Interviewer: Let's start with the target, a bacterial HPr-family phosphocarrier protein, possibly a single domain of it: MREITYVLKAPMGLHGRPAGLLAGAAGKYKCAIEVGSPAKMVNAKRVIGVMALTLKQGNEVTMTFDGDDEEAAAAFFADFLEKNV

Interviewer: And the 93-residue minibinder that serves as the first parent sequence: SLLSPEERERERRERWEEERELAKELIREVLEQYLEENPDSPNAQREERRMPERAFRRLFGGGEEDPDEVQNRAIIRLYDLYKRDKAAAAARQ

The two are predicted to dock like this:
């Protein structure tokens, strides 16, 4: 299992198009991917759940990756978060 | 280093194709999840028939709006409808 954290910089936080992009990209990996905060982690592949986290600019987001392609997914999302959120 | 006019045009076409496919994927995913959680919602059923077509036309119909902004509004609109459906269900509290 891999884990990454990131402090959201996007004005909308993890909502709208950024949430959709995250969920869409996550759907391309076979591993289980979760996103959220330590108190609440949700399936990153389901955009409605991601938006419902209500994570905003300045909040810390955690992503976890568990499965065969977890290393590739973690590397991709580390770059993704920095570029998109 | 510098691209020729022909190469710049090719890159623009490729970018449009990528944005088109991304828009279709994102909107379809949101609609599917909305409908999955609200299968009997008239709002979800209506948006399923409309949203891919409407977003597609805005992206490729020559509108003035930024394609990224169109996608963002479509996704937010679907989420707002989803929230209204959830709030209506919760009104029995």
């Amino acid at each position: 299992m891999r884990e990454i954290t990131y402090v959201l910089k996007a004005p909308m936080g993890l909502h709208g198009r950024p949430a959709g992009l995250l969920a869409g990209a996550a759907g391309k990996y076979k591993c289980a991917i979760e996103v959220g905060s330590p108190a609440k982690m949700v399936n990153a592949k389901r955009v409605i759940g991601v938006m419902a986290l209500t994570l905003k600019q300045g909040n810390e987001v955690t992503m976890t990756f568990d499965g065969d392609d977890e290393e590739a997914a973690a590397a991709f999302f580390a770059d993704f978060l920095e570029k998109n959120v | 280093s510098l691209l020729s006019p022909e190469e710049r045009e090719r890159e623009r076409r490729e970018r449009w194709e990528e944005e088109r496919e991304l828009a279709k994927e994102l909107i379809r995913e949101v609609l599917e999840q909305y409908l999955e959680e609200n299968p009997d919602s008239p709002n979800a059923q209506r948006e399923e028939r409309r949203m891919p077509e409407r977003a597609f036309r805005r992206l490729f119909g020559g509108g003035e709006e930024d394609p990224d902004e169109v996608q963002n509004r479509a996704i937010i609109r679907l989420y707002d409808l989803y929230k209204r459906d959830k709030a209506a269900a919760a009104a029995r509290q």

Interviewer: Where does the binder sit, and how solid is this picture?

Designer: It covers two target helices and the loops beside them. The target offers a greasy patch (L21, V47, I48, M51 and A52) flanked by positive charge at R17 and R46, with M12, H15 and G16 close by. HPr proteins relay phosphate during bacterial sugar uptake, and H15 is the residue that carries it.

Two binder helices do the work. On helix 1, L22 and L26 pack against the target's L21, V30 against V47, Q33 hydrogen-bonds to the backbone of V47 and I48, and E36 and E37 pair with R46. On helix 3, D68, Q71 and N72 hold R17, while I75, I76, Y79 and Y82 cover the greasy patch and H15. Structures and outcomes alike are computed: a model generates the interfaces, and scoring them gives the predicted effect on binding. Nothing here is measured, so real binding remains unknown.

Interviewer: The first trial is E29D, on helix 1. Should I prioritize it when choosing which binders to make?

Designer: Yes, prioritize it; predicted binding rises. E29 only grazes the target's A23, G24 and K45, and D29 instead lightly touches V47. The charge stays the same and the side chain gets shorter, so the likely benefit is a better fit at the edge of the site, though such slight contacts are thin evidence. D29 joins the parent sequence.

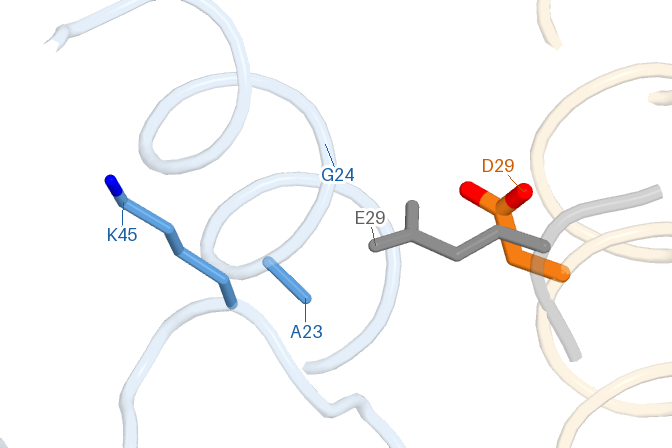
Close-up of E29D, with the old side chain in gray, the new one in orange and the target's A23, G24 and K45 in blue. In every panel, a dashed line is a polar contact in that particular model; only those that persist from model to model count as bonds in the text.

Interviewer: Next is Y34F, also on helix 1, which removes only a hydroxyl. Does it make this binder stickier to the target?

Designer: No, far less sticky, by prediction. In the parent sequence Y34 makes only a light contact with the target's I48. With F34, the model no longer settles on a trustworthy docking, so there are no new contacts to interpret. The ring remains, which suggests that the polar hydroxyl matters, but the contacts don't show how. Y34 stays.

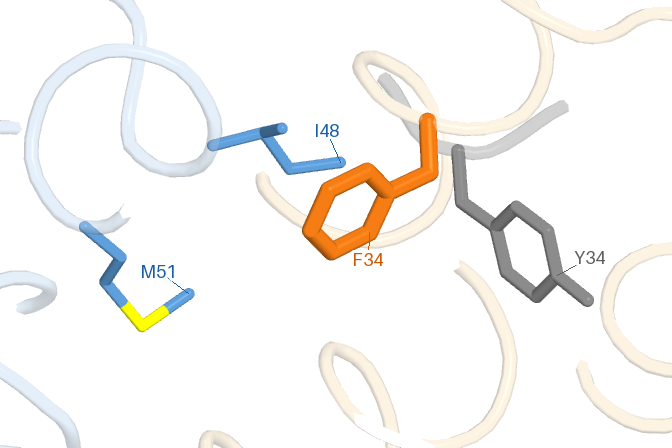
Close-up of Y34F, with the target's I48 and M51.

Interviewer: E21R reverses a charge near the start of helix 1. Would swapping the parent sequence for this variant improve our hit against the target?

Designer: Yes, a predicted improvement. Neither E21 nor R21 has a steady contact with the target. The one gain is elsewhere, where the binder's I75 now also packs against the target's R17. Nothing in the contacts links that to a charge reversal at position 21, so the reason stays open. R21 is carried forward with D29.

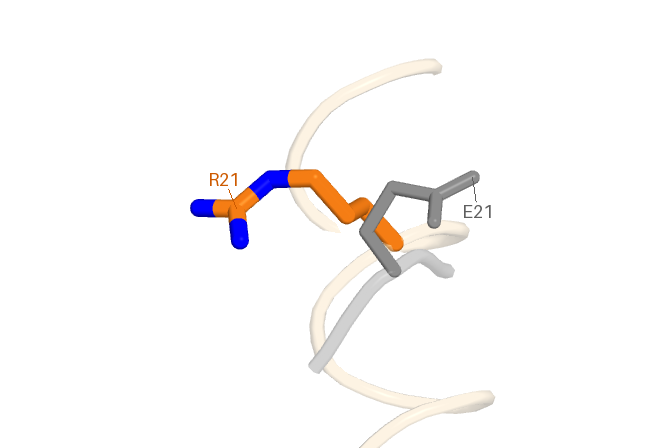
Close-up of E21R on helix 1, with no target residue near enough to be drawn.

Interviewer: Now helix 2, with Q45V: a polar side chain becomes a greasy one. Should I prioritize it?

Designer: No, deprioritize it; binding is predicted to fall sharply. Q45 has no steady contact with the target, yet with V45 the predicted interface loses its definition altogether. The direct contacts can't explain that. One possibility is that a polar residue suits the binder's own structure here, but that is a guess. Q45 stays.

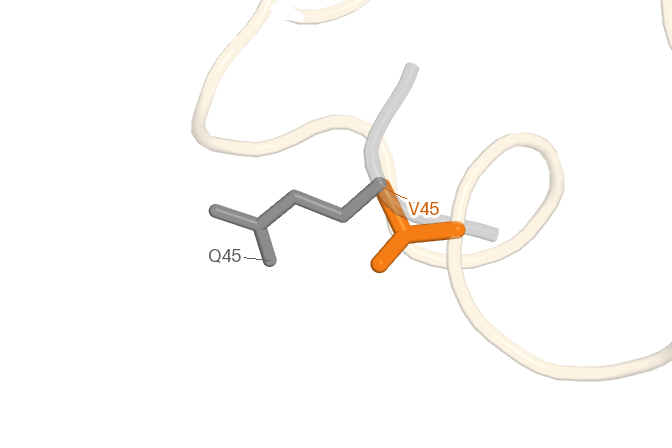
Close-up of Q45V on helix 2, with no target residue near enough to be drawn.

Interviewer: This trial has three changes on helix 3: D68N/N72D/Y82L. Do they make the binder stickier?

Designer: No, much less sticky, the model predicts. D68 has a salt bridge with the target's R17, and N68, being neutral, keeps only a faint touch. D72 still hydrogen-bonds to R17's backbone but loses the packing that N72 has. L82 loses Y82's contact with I48. Two contacts appear elsewhere, E19 pairing with R17 and Y34 packing on I48, while L26, I75 and I76 each lose one. The lost charge pair probably hurts, but the three changes can't be separated. All are dropped.

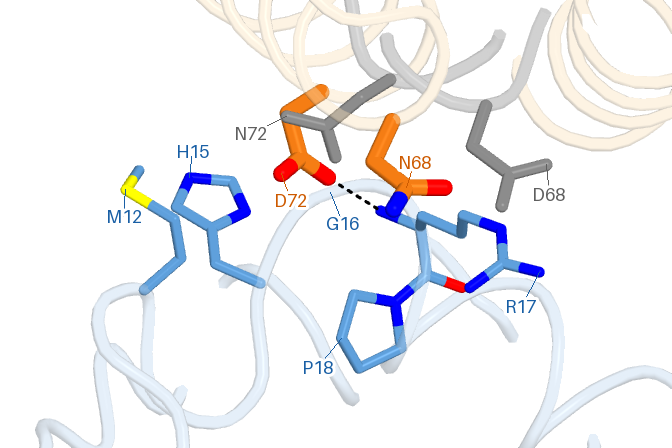
Close-up of D68N and N72D, with the target's M12, H15, G16, R17 and P18.

Interviewer: L26Q/Q33D/I75S touches both binding helices. Would swapping it in improve our hit?

Designer: No, it's a large predicted setback. L26 packs against the target's G20 and L21, and I75 against G16, R17 and M51. Q33 packs on R46 and hydrogen-bonds to the backbone of K45, V47 and I48. With all three replaced, no reliable interface is predicted. Putting polar Q26 and S75 where greasy side chains meet greasy neighbors is a plausible cause, but Q33D changes too, so the blame is shared. The parent sequence stands.

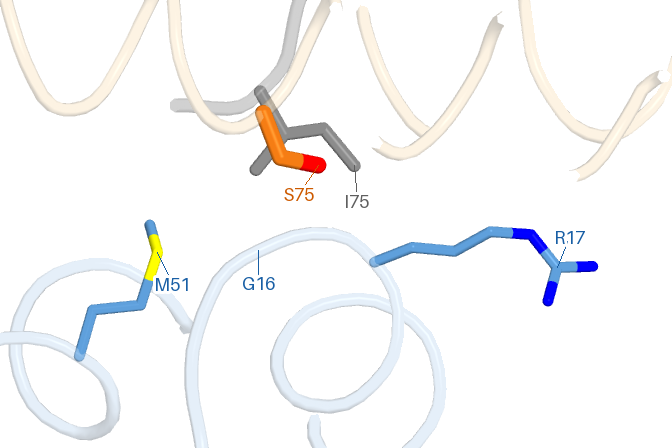
Close-up of I75S, with the target's G16, R17 and M51.

Interviewer: Back to position 34 with Y34Q, which keeps a polar group but loses the ring. Should I prioritize this one?

Designer: No, deprioritize it; binding is predicted to drop a long way. Y34's light touch on the target's I48 gives way to an interface the model can't place with confidence. F34 has the ring without the hydroxyl, and Q34 has polarity without the ring. Both do badly, so the position seems to need the two features together. Y34 stays.

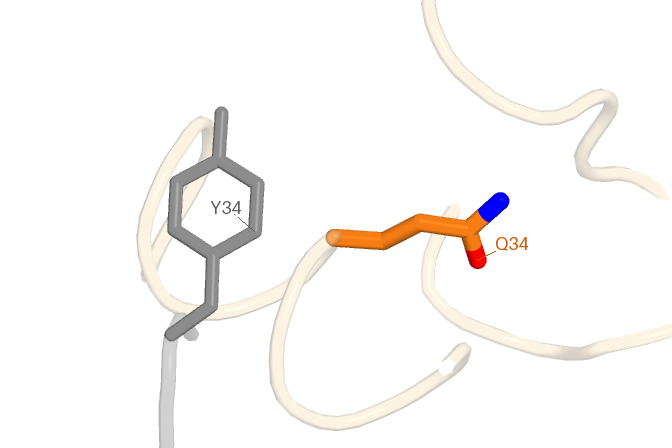
Close-up of Y34Q on helix 1, with no target residue near enough to be drawn.

Interviewer: R20K/Q71A/D80N spans helices 1 and 3, and it cuts a contact residue down to alanine. Stickier or not?

Designer: Stickier, according to the prediction. Positions 20 and 80 have no steady target contact before or after. Q71 hydrogen-bonds to the target's R17 and packs on it, while A71 only brushes it. I75 also lets go of R17, and Y79 gains packing on A52. So the trial comes out ahead despite a weaker hold on R17, perhaps because D68 and N72 still grip it. Which change helps can't be told. K20, A71 and N80 all enter the parent sequence.

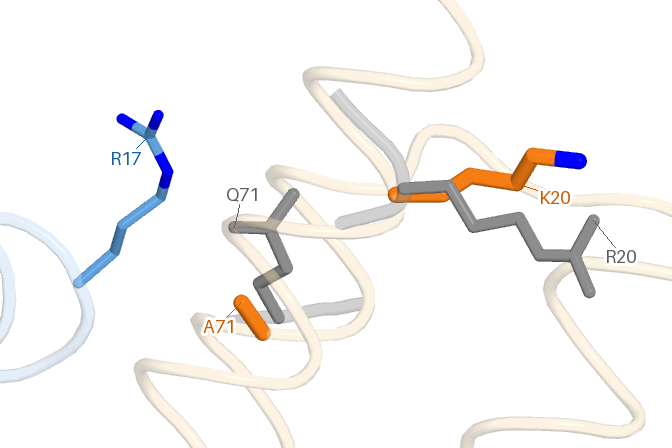
Close-up of R20K and Q71A, with the target's R17.

Interviewer: The parent sequence is different now, so here is Y34F again. Would swapping it in improve our hit?

Designer: No, a severe setback is predicted here too. This time the interface can be read: F34 packs properly on the target's I48, where Y34 only grazes it, and E37 also gains packing there. More contact comes with a much poorer outcome, so the visible contacts don't explain the result. The hydroxyl is the only thing removed, so its loss is the likely problem. Y34 stays.

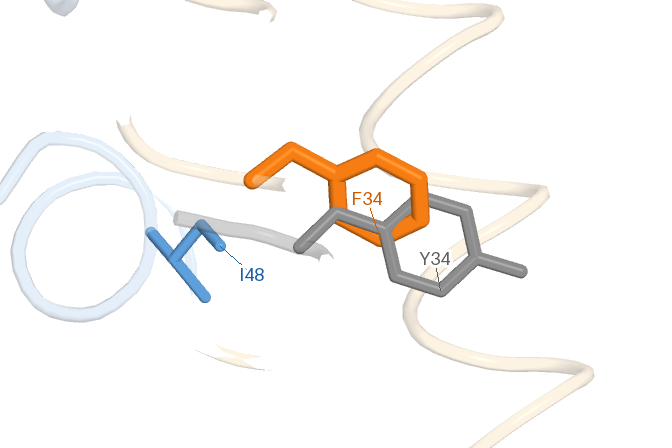
Close-up of Y34F in the updated parent sequence, with the target's I48.

Interviewer: Y34F/M51E/P52K pairs that change with two charged residues on helix 2. Should I prioritize the combination?

Designer: No, deprioritize it; predicted binding falls steeply. F34 and E37 pack on the target's I48 as before, but Y79 loses its packing on A52. The binder's positions 51 and 52 have no steady target contact either way. Y34F alone already fares this badly in the same parent sequence, so the trial shows only that the two helix 2 changes don't rescue it. None is kept.

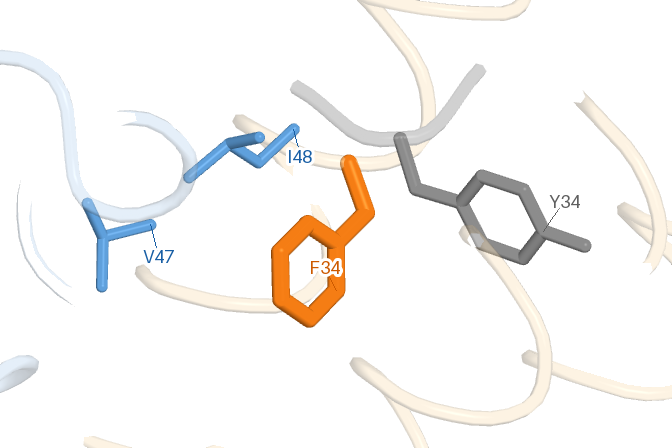
Close-up of Y34F within the triple change, with the target's V47 and I48.

Interviewer: Q33Y/I76N/Y79V changes three contact residues at once. Does that make the binder stickier?

Designer: No, far less sticky, by the model's estimate. Q33 hydrogen-bonds to the backbone of the target's V47 and I48 and packs on R46. I76 packs on H15 and G16, and Y79 covers H15, I48, M51 and A52. With the replacements, no dependable interface is predicted. V79 is much smaller than Y79 and N76 is polar where I76 is greasy, so lost packing is a fair inference, though no single change can be blamed. The parent sequence is unchanged.

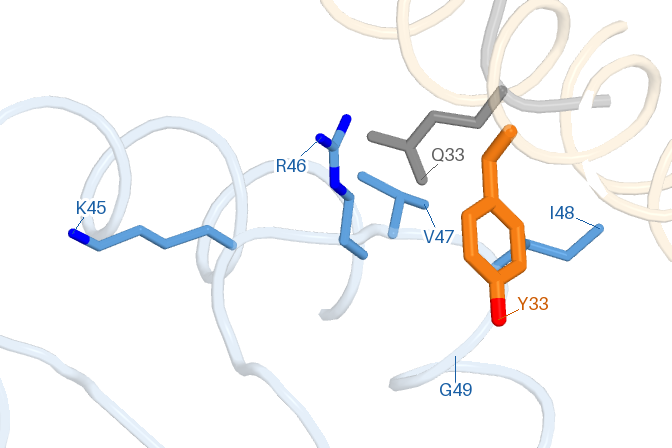
Close-up of Q33Y, with the target's K45, R46, V47, I48 and G49.

Interviewer: E36T/E37H/I76V removes two negative charges and trims an isoleucine. Would that variant improve our hit?

Designer: No, a major setback is expected. E36 has a salt bridge with the target's R46, E37 lightly touches R46 and I48, and I76 packs on H15 and G16. The variant gives no interface the model trusts. T36 can't pair with a positive charge as E36 does, which probably counts against it, but the three changes come as a package. All are dropped.

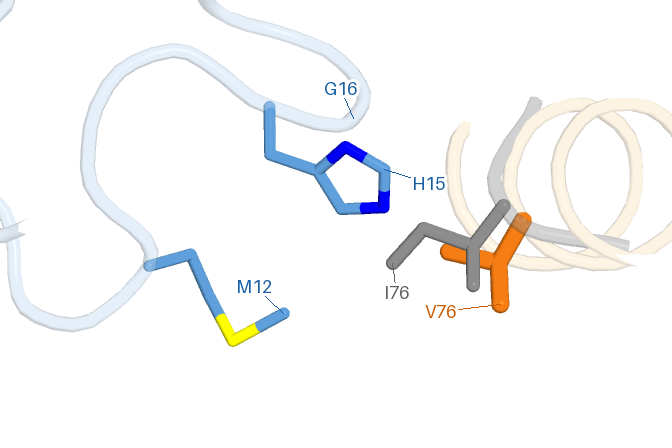
Close-up of I76V, with the target's M12, H15 and G16.

Interviewer: D29E puts the original glutamate back on helix 1. Should I prioritize it?

Designer: No, deprioritize it; binding is predicted to fall, though not as drastically as in the previous trial. D29's light touch on the target's V47 disappears, and E29 has no steady contact. This agrees with the opening trial: the charge is the same in both, so the shorter side chain seems to suit this spot. D29 stays.

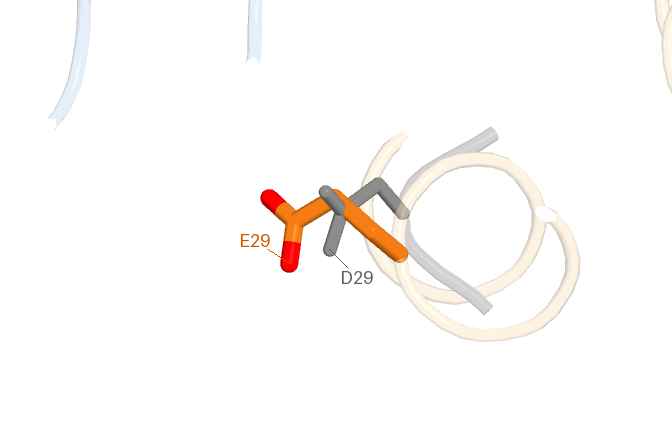
Close-up of D29E on helix 1, with no target residue near enough to be drawn.

Interviewer: L26M/N72L/I75H mixes a mild swap with two bigger ones. Stickier?

Designer: No, much less sticky, the prediction says. L26 packs on the target's G20 and L21, N72 hydrogen-bonds to R17's backbone and packs on R17, and I75 packs on G16 and M51. Afterwards the docking is no longer well defined. L72 can't make N72's side-chain hydrogen bond, a likely part of the loss, but the share of each change is unknown. The parent sequence stays as it is.

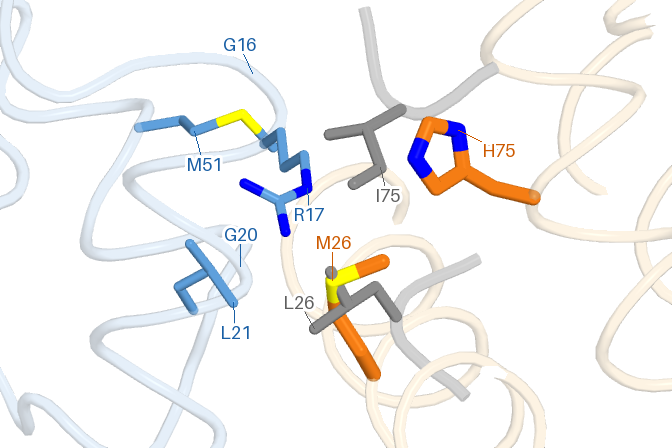
Close-up of L26M and I75H, with the target's G16, R17, G20, L21 and M51.

Interviewer: L26F tests that leucine alone, greasy for greasy but larger. Would swapping it in improve our hit?

Designer: No, a large setback is predicted. L26 sits against the target's G20 and L21, and with F26 the model finds no convincing interface. Since F26 is still greasy, size or shape is the likely trouble: the bulkier ring may not fit where leucine does. L26 stays.

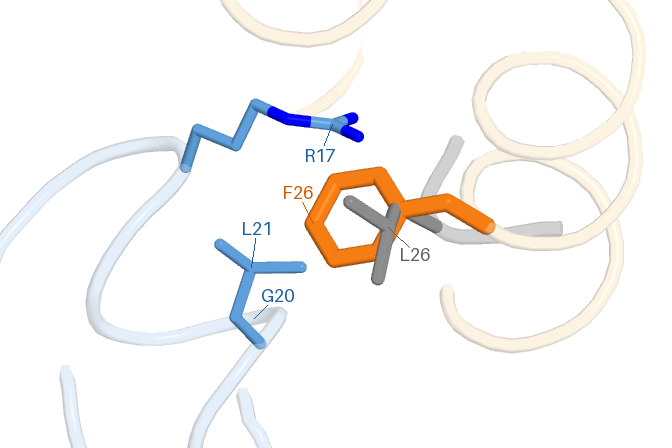
Close-up of L26F, with the target's R17, G20 and L21.

Interviewer: V30I adds a little greasy bulk on helix 1. Should I prioritize it?

Designer: No particular reason; predicted binding is unchanged. V30 packs on the target's V47, and I30 reaches both V47 and I48, but Y79 loses its packing on A52. The gain and the loss may roughly cancel. V30 remains in the parent sequence.

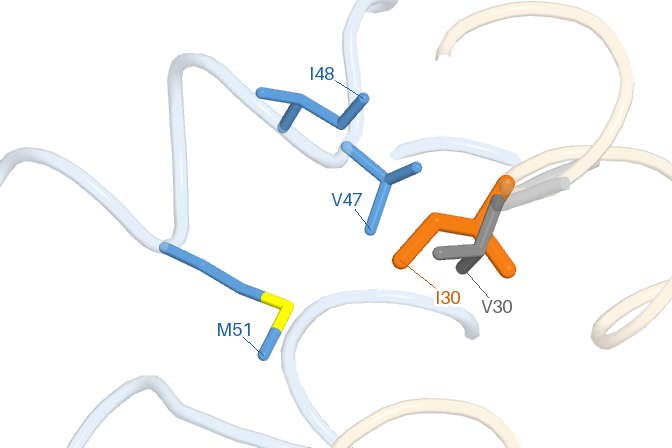
Close-up of V30I, with the target's V47, I48 and M51.

Interviewer: So which design is the overall best?

Designer: The parent sequence as it now stands, with E29D, E21R and R20K/Q71A/D80N together. It is predicted to bind far better than the starting design, through a confidently modelled interface: SLLSPEERERERRERWEEEKRLAKELIRDVLEQYLEENPDSPNAQREERRMPERAFRRLFGGGEEDPDEVANRAIIRLYNLYKRDKAAAAARQ

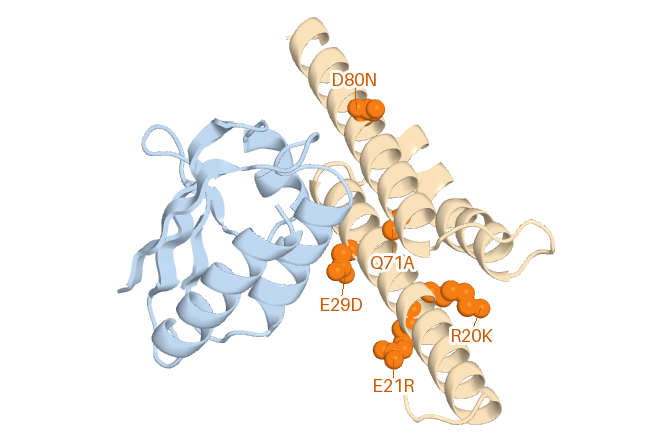
The whole final complex, with the target in pale blue, the binder in pale orange and the side chains that differ from the start as orange spheres.

Interviewer: What does this target want from a binder?

Designer: The predictions favor a greasy center with polar and charged grips around it. On helix 1, keep leucine at 26, against the target's G20 and L21; phenylalanine fails there alone, and glutamine and methionine fail in combinations. Position 30 takes valine or isoleucine equally well against V47. Position 34 wants tyrosine, since neither phenylalanine nor glutamine replaces it, even though its visible contact is slight. Aspartate is favored over glutamate at 29, in both directions tested.

On helix 3, I75, I76 and Y79 cover G16, H15, M51 and A52, and Y82 covers I48. Every trial that replaces any of them does far worse, but always alongside other changes, so keeping large greasy or aromatic side chains there is sensible rather than proven.

For the grips, the predictions favor D68 and N72 on the target's R17, Q33 on the backbone of V47 and I48, and E36 on R46. These too are tested only in groups. Q71 looks less essential, since alanine there is part of a trial that improves.

What to avoid is polar residues in the greasy center, extra bulk at 26, and giving up the negative charges that face R17 and R46. Don't judge by contacts alone, either: Q45V touches nothing on the target and is still predicted to do great harm, while E21R touches nothing and is predicted to help.